Reshaping a minibinder against the small subunit of phenylpropionate dioxygenase

The surface covered by this binder is made mostly of loops, with short stretches of strand and the edge of a helix alongside. It belongs to the small subunit of phenylpropionate dioxygenase from Gammaproteobacteria.

Target sequence: MTNDKAISELLQFHRIQHLLHKEANLLDSWQLNDWLAMFTEDGSYFVPPTDVPAEVADPAKHLYYIADNRARLEERVIRLDKKTCHSEYPRSKVQHLIGNIFLDSEDEQGQMHVKAAFVVYRSKNGTTDTFMGNYDYVLRDEKGELKIVKKTCNLALNGLRPQAKISIIL

The starting design, a helical minibinder of 86 residues: SKYSKEELEKKLEERKEKLLEKLRKLKEEDEDPFLELLFYYNYAANGKEPAKEIMKIVKEEEPSAGKIGKEALKELKKFAELKMMQ

Structure prediction before any mutation:
Amino acid sequence: MTNDKAISELLQFHRIQHLLHKEANLLDSWQLNDWLAMFTEDGSYFVPPTDVPAEVADPAKHLYYIADNRARLEERVIRLDKKTCHSEYPRSKVQHLIGNIFLDSEDEQGQMHVKAAFVVYRSKNGTTDTFMGNYDYVLRDEKGELKIVKKTCNLALNGLRPQAKISIIL
Amino acid sequence: SKYSKEELEKKLEERKEKLLEKLRKLKEEDEDPFLELLFYYNYAANGKEPAKEIMKIVKEEEPSAGKIGKEALKELKKFAELKMMQ
Repeated sequence: MTNDKAISELLQFHRIQHLLHKEANLLDSWQLNDWLAMFTEDGSYFVPPTDVPAEVADPAKHLYYIADNRARLEERVIRLDKKTCHSEYPRSKVQHLIGNIFLDSEDEQGQMHVKAAFVVYRSKNGTTDTFMGNYDYVLRDEKGELKIVKKTCNLALNGLRPQAKISIIL
Repeated sequence: SKYSKEELEKKLEERKEKLLEKLRKLKEEDEDPFLELLFYYNYAANGKEPAKEIMKIVKEEEPSAGKIGKEALKELKKFAELKMMQ
């Protein structure tokens, strides 16, 4: 690896880290339209089931909690903004903690495949729920701005109450 | 009413398929109960003790559920009962 390649990779990692931290900040402050703008026009958002290994989960074969193309994700953001969204009105207190970020690979289209770990705390009505797991991202550079092509949230069911709902954006 | 391990696994897969069919229909009606019941299924699938906890919840929630929700809860109950035999 040449020195020019190493510097380029370090700068790109910094951009990736900033993107994921910005996303967490937008979600924690319920700035959902700004969050949605981080996605490409063909962006998608997935929360797979936990009864199959993440490596074989496929929205065409398995029933996902969430499998949204751009249009459905836009509808989700609109729904979460309404007072009639009983699960999140009034809104929960939410904190996303992101770590273990790394660039796993680049695909043949030049899109970056990024992995990270997450812990999301959701606090409402004196109870705090913990959602934890791993993110898989596909990112694309669009005219100098990193955008999310696909976000997959792989949940680990460890100590969660059985009545916990996935009512927030992970 | 005792099953071999192979028979039990086959029955679990059959019950899973029936439950997921009901959940797909529920999703078309209302995403909120769909997410809740899919979570219960995934939790119960982890083992005998999670399935036992889900059995308690199903008994509490079935009377107040809507029609499609009741059908899904009944299938979830059947899945959890089989899961507890493992």

All structures and binding outcomes described here were computed, and none was measured. Each variant was made from the best design so far and compared with it.

In the starting model, the binder's second helix supplied most of the interface. Its F34, L35, L38 and F39 gathered around target Y65, its Y41 and N42 hydrogen bonded to target D51, and its E31 paired with target R76 and R79. The first helix lay against target L63, and the third reached target P162.

Under L20W/E31W/E61H, predicted affinity for the target fell sharply. Binder L20, in the first helix, had rested on target L63, and E31 had formed salt bridges with target R76 and R79, while E61 in the third helix had no lasting contact. The variant could not be placed reliably on the target. Trading a carboxylate for a bulky, neutral ring beside the arginines is a plausible cause, although the changes were not tested separately.

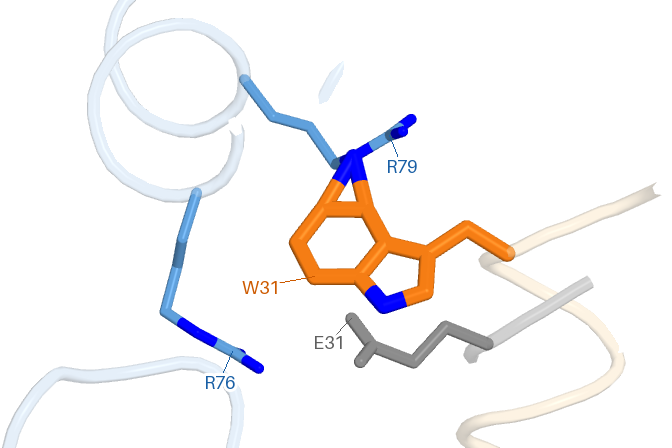
E31W beside target R76 and R79, with the old side chain in gray, the new one in orange and the target's residues in blue. Throughout, dashed lines are the polar contacts of just the one model drawn; a bond that most other predictions lack is treated as absent in the text.

The E31D/N42Y/N46L variant was predicted to bind far less strongly than the best design so far. Binder N42 had hydrogen bonded to the backbone of target T50 and D51 and to the side chains of T50 and Y65, whereas N46 had only grazed target L157. No convincing complex emerged. Tyrosine is probably too long to reproduce the bonds of a compact amide, and aspartate at position 31 keeps the charge but has less reach toward the target's arginines.

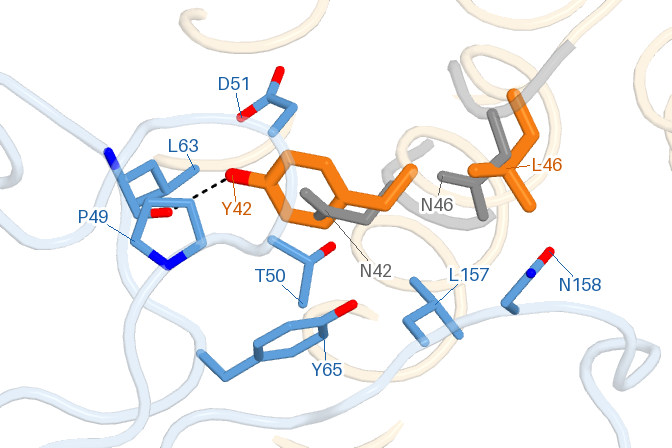
N42Y and N46L among target T50, D51, Y65 and L157.

For R24L, the computed effect on binding was a decrease. In the binder's first helix, the leucine leaned on target L63 just as the arginine had, and binder Y43 picked up a contact with target L160. These contacts do not explain the loss.

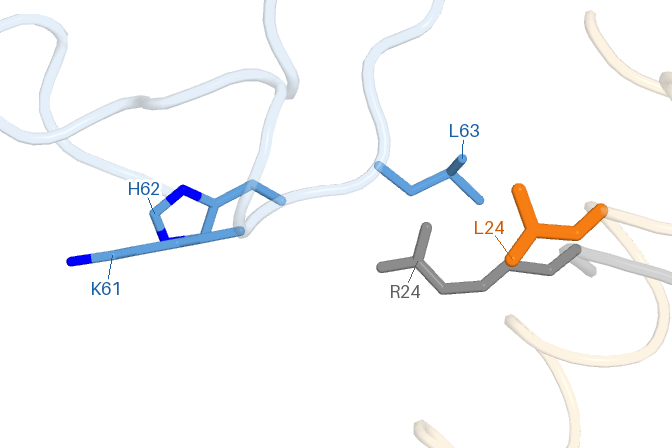
R24L next to target K61, H62 and L63.

With R24K/E31N/Y43W, modelled affinity dropped steeply. Binder R24 had touched target L63, E31 had paired with the target's arginines, and Y43 had lain against target P162. The variant's position was too uncertain to assign new contacts. Arginine to lysine is a mild change, so the lost negative charge at 31 and the larger ring at 43 seem the likelier causes.

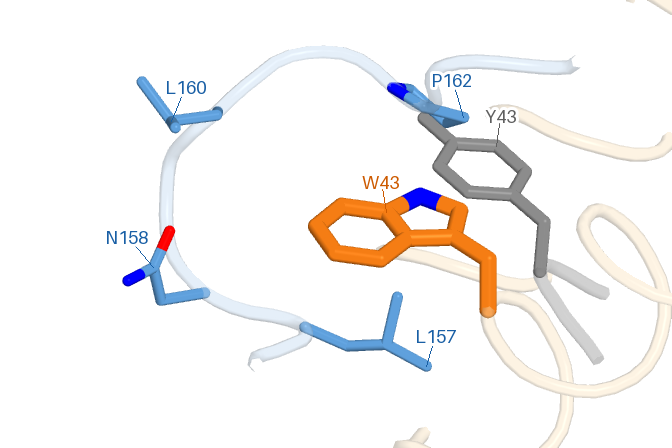
Y43W with target L157, N158, L160 and P162.

The R24D/F34W/L38K variant was expected to bind much more weakly than the best design so far. Binder F34 and L38 had together covered target L63 and Y65, with R24 also on L63, and no dependable binding arrangement was found once they were replaced. Charged groups are costly to bury, so bringing lysine and aspartate to this largely nonpolar patch may have hurt, as may the bulk of tryptophan.

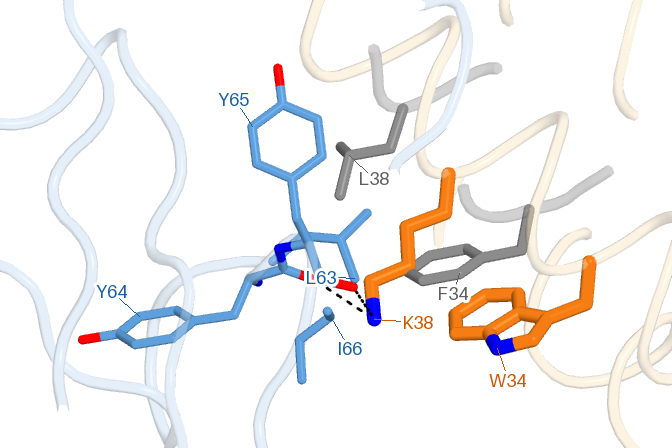
L38K and F34W facing target L63, Y64, Y65 and I66.

The predicted result of L38F was an increase in binding. Leucine, in the middle of the binder's second helix, had contacted target L63 and Y65. Phenylalanine kept those contacts and extended to target P49 and Y64, while binder K27 gained a hydrogen bond to the backbone of target Y64. The broad, flat ring appears to have filled space that leucine left open. L38F was carried forward.

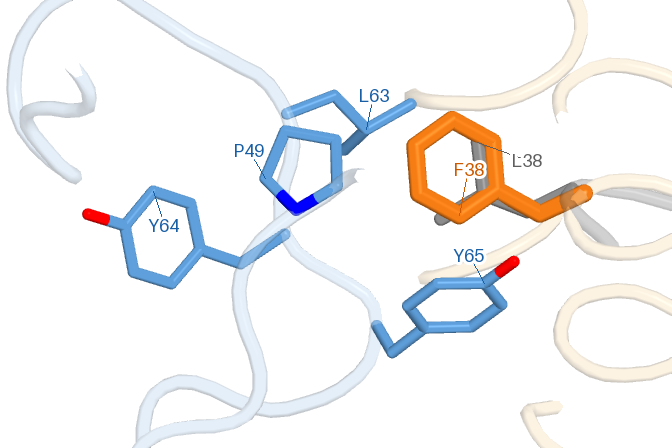
L38F among target P49, L63, Y64 and Y65.

Under Y43M, computed affinity went down. In the model of the L38F design, binder Y43 lay on target L160, and the methionine met target G159 instead. Binder F39 also lost its contact with target L160, and the salt bridge from binder K16 to target D51 disappeared. In this setting, methionine seems not to have made up for the ring's packing against the loop.

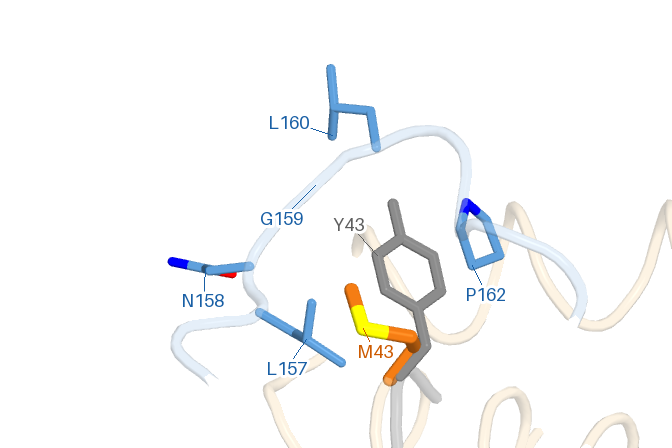
Y43M along target L157, N158, G159, L160 and P162.

The Y43K variant was modelled as binding far less strongly than the best design so far. The lysine gave up target L160 and only brushed target D51. Binder F39 came off L160 as well, and binder K27 ended up near target R72, a charge of the same sign. Lost nonpolar packing, together with that repulsion, could account for the large decline.

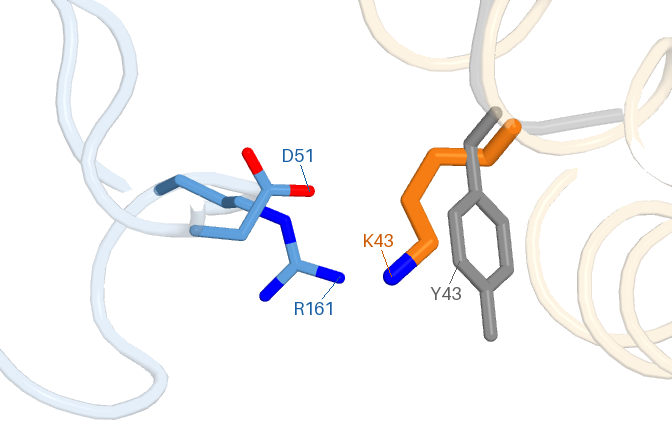
Y43K with target D51 and R161, the earlier binder superimposed on the variant's pose.

For E31D/F39Y/Y43K, the prediction was a large decrease in binding. Binder F39 had nestled against target Y65, L157 and L160, with Y43 also on L160 and E31 at the target's arginines. The variant found no well-defined place on the target. Y43K had been damaging alone and may be explanation enough, so little can be concluded about the shorter acid at 31 or the added hydroxyl at 39.

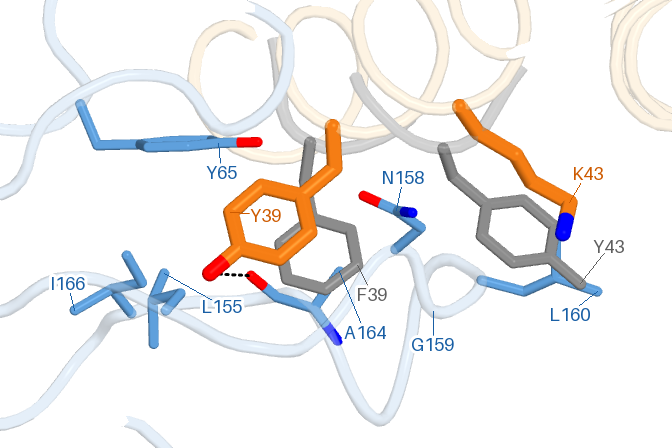
F39Y and Y43K near target Y65, L155, L160, A164 and I166.

With K27L/D32L/Y43L, expected affinity fell a long way. Binder K27 had hydrogen bonded to the backbone of target Y64, D32 had skimmed target S87 and K165, and Y43 had covered target L160. The resulting complex was too uncertain to interpret. A leucine side chain cannot donate the bond that lysine made, which may be part of the reason that a more hydrophobic surface did not help.

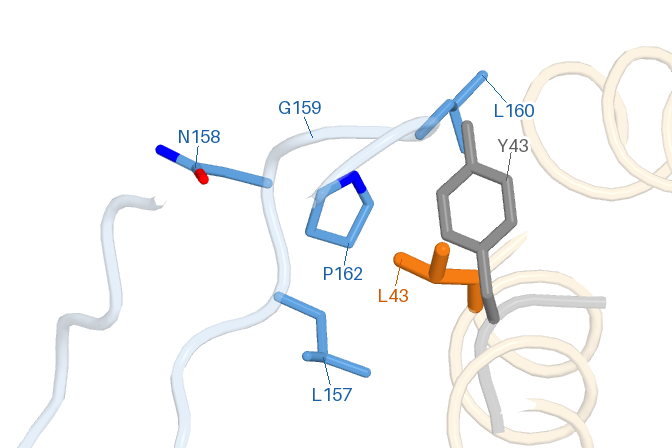
Y43L beside target L157, G159, L160 and P162.

The L35F variant was predicted to bind about as strongly as the best design so far. Binder L35 had touched target Y65, and the ring additionally reached target I66, K165 and I166. Elsewhere, binder K16 lost its salt bridge to target D51, and binder E36 and N42 lost their packing on target K165 and Y65, respectively. Gains and losses apparently cancelled, and leucine was retained.

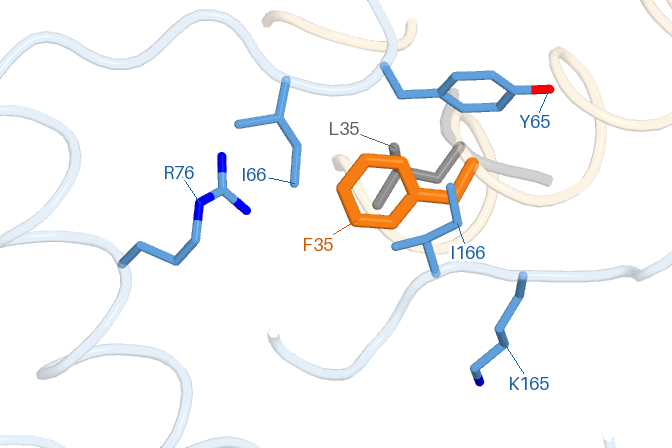
L35F among target Y65, I66, R76, K165 and I166.

The computed effect of E31P was a steep decrease in binding. The salt bridges to target R76 and R79 vanished, and proline made no stable contact in their place. Binder Y43 gained a hydrogen bond to the backbone of target L160, but binder K16 and F39 let go of target D51 and L160, respectively. This single change suggests that the acid matters, though proline may also have altered the backbone at the start of the second helix.

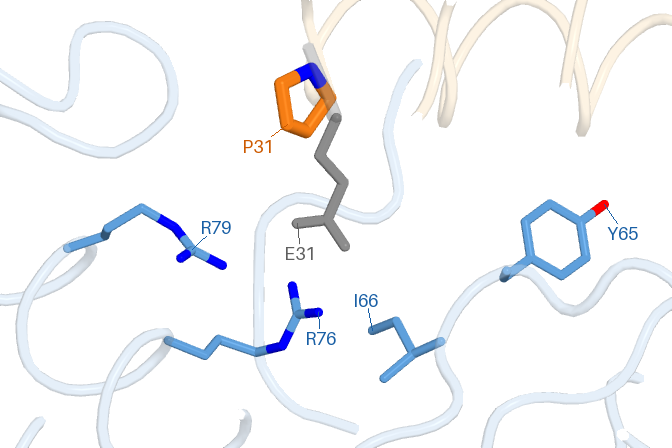
E31P with target Y65, I66, R76 and R79.

Under F34I, predicted affinity went down sharply. The ring of binder F34 had lain across target L63 and Y65, and with isoleucine the model gave no trustworthy complex. Both residues are hydrophobic, so shape is the likely issue: a shorter, beta-branched side chain cannot cover the same area as a flat ring.

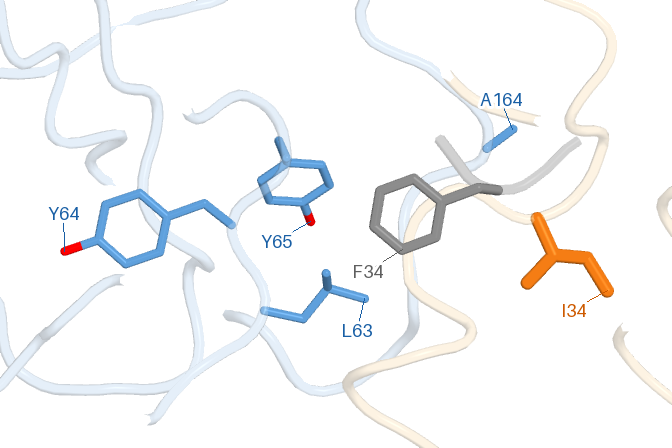
F34I facing target L63, Y64, Y65 and A164.

The F39M/Y43M/N46M variant was predicted to bind more strongly than the best design so far. These positions occupy successive turns of the binder's second helix. M39 kept target Y65 and L157 and exchanged L160 for Q163 and I166, while M43 moved from target L160 to G159, P162 and Q163. Where N46 had made no lasting contact, M46 lay along target L157, N158 and G159, and binder P50 also settled against G159.

Flexible, nonpolar methionines may mould well to this irregular loop. Y43M alone had been unfavorable, so either its neighbors outweighed it or they altered its surroundings, and no single change can take the credit. All three were carried forward with L38F.

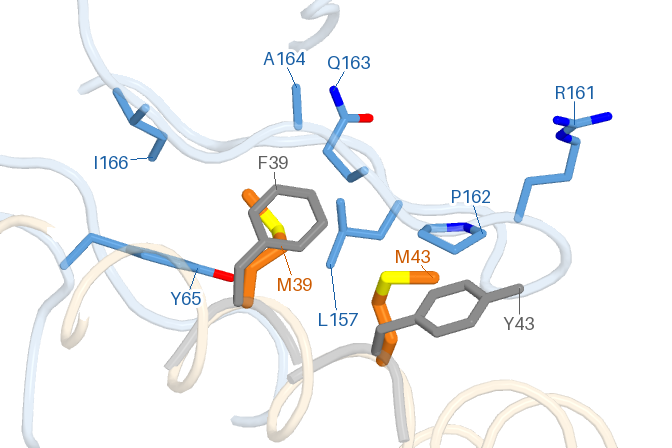
F39M and Y43M with target Y65, L157, P162, Q163 and I166.

For N42I, the modelled outcome was a large decrease in binding. Binder N42 had packed against target P49 and Y65 while hydrogen bonding to T50, D51 and Y65. Isoleucine held none of these, and the binder shifted on the target. Binder K27 lost its bond to the backbone of target Y65, D32 its salt bridge to target K165, and M39 its contact with target Q163. The amide's directional bonds probably help to position the whole helix.

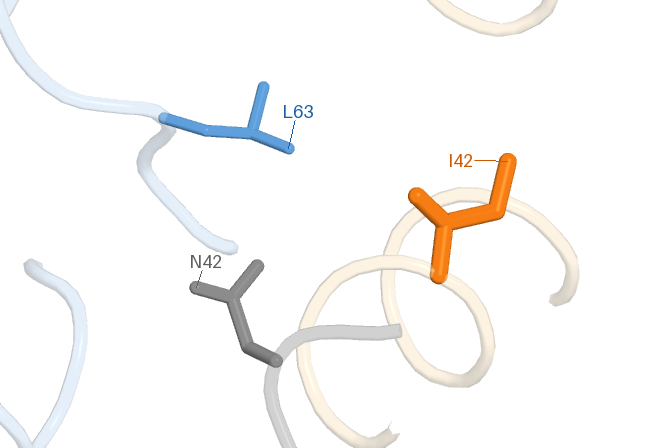
N42I and target L63, with the earlier binder superimposed on the variant's pose.

With K27G/E36K/F38L, computed affinity dropped heavily. Glycine lost the bonds from binder K27 to the backbone of target Y64 and Y65. The new lysine at 36 left target K165, perhaps repelled by its charge, and leucine at 38 kept target L63 and Y65 but no longer reached P49 or Y64. Binder L20 and M43 gained contacts with target L63 and L160, respectively, but the salt bridge from binder D32 to target K165 and the methionines' packing on target Q163 were gone. Undoing L38F probably explains some of the decline.

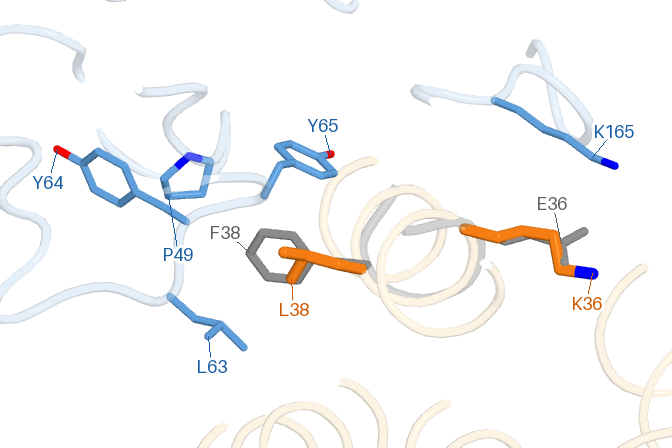
F38L and E36K with target P49, L63, Y64, Y65 and K165.

The L23M/N42Y/P50N variant was expected to bind far more weakly than the best design so far. Binder L23 had been in only glancing contact with target L63, and P50, in the third helix, had rested on target G159. No reliable placement was obtained. As in the other variants that replaced binder N42, losing its hydrogen bonds to target T50, D51 and Y65 is a likely cause.

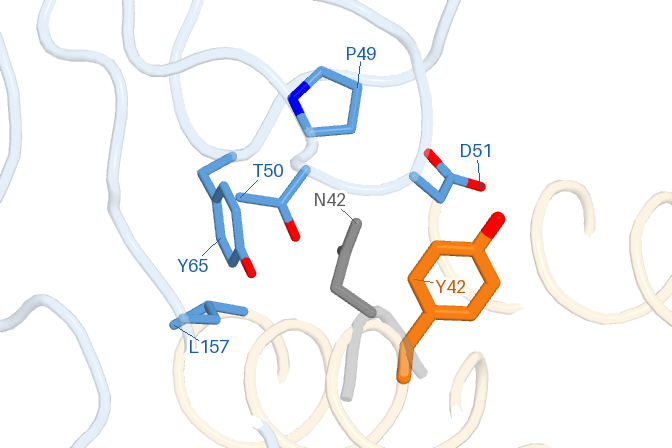
N42Y near target P49, T50, D51, Y65 and L157, with the variant superimposed on the earlier design's pose.

The predicted effect of K27F/L35Y/M43S was a large decrease in binding. Binder K27 had bonded to the backbone of target Y64 and Y65, L35 had touched target Y65, and M43 had spanned target G159, P162 and Q163. How the variant would sit remained unresolved. Phenylalanine cannot make lysine's hydrogen bonds, serine offers little surface for packing, and tyrosine adds a hydroxyl that needs a partner, so any of them could have contributed.

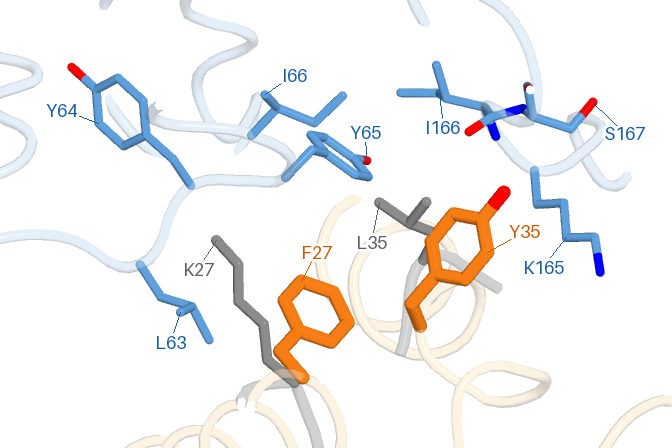
K27F and L35Y near target Y64, Y65, I66, K165 and I166, with the variant superimposed on the earlier design's pose.

The best design overall carried L38F/F39M/Y43M/N46M. It was predicted to bind far more strongly than the starting design, and its interface was modelled with confidence.

Final sequence: SKYSKEELEKKLEERKEKLLEKLRKLKEEDEDPFLELFMYYNMAAMGKEPAKEIMKIVKEEEPSAGKIGKEALKELKKFAELKMMQ

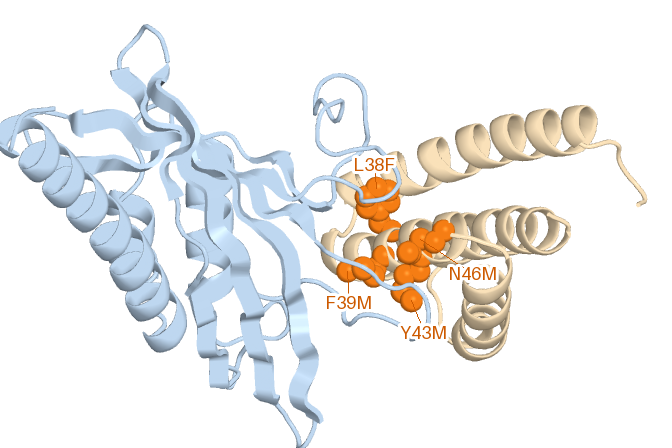
The whole final complex, with the target in pale blue, the binder in pale orange and the side chains that differ from the start as orange spheres.

Against this target, the predictions favored a helix with a hydrophobic face held in place by specific polar contacts. Target L63 and Y65 were best served by phenylalanines at binder positions 34 and 38, while position 35 accepted leucine or phenylalanine. Along the target loop from L157 to I166, methionines at binder positions 39, 43 and 46 were favored as a set. The preferred polar residues were asparagine at 42 for target T50, D51 and Y65, and glutamate at 31 for target R76 and R79. Lysine at 27 also appeared useful for bonding to the target's backbone, although it was only ever changed alongside other residues.

The predictions argued against replacing binder N42 or E31, shrinking the rings at 34 or 38 to aliphatic side chains, and putting lysine into the packing positions 38 or 43. Extra hydrophobic bulk was not enough in itself, and the variants that improved added packing while keeping N42 and E31 in place.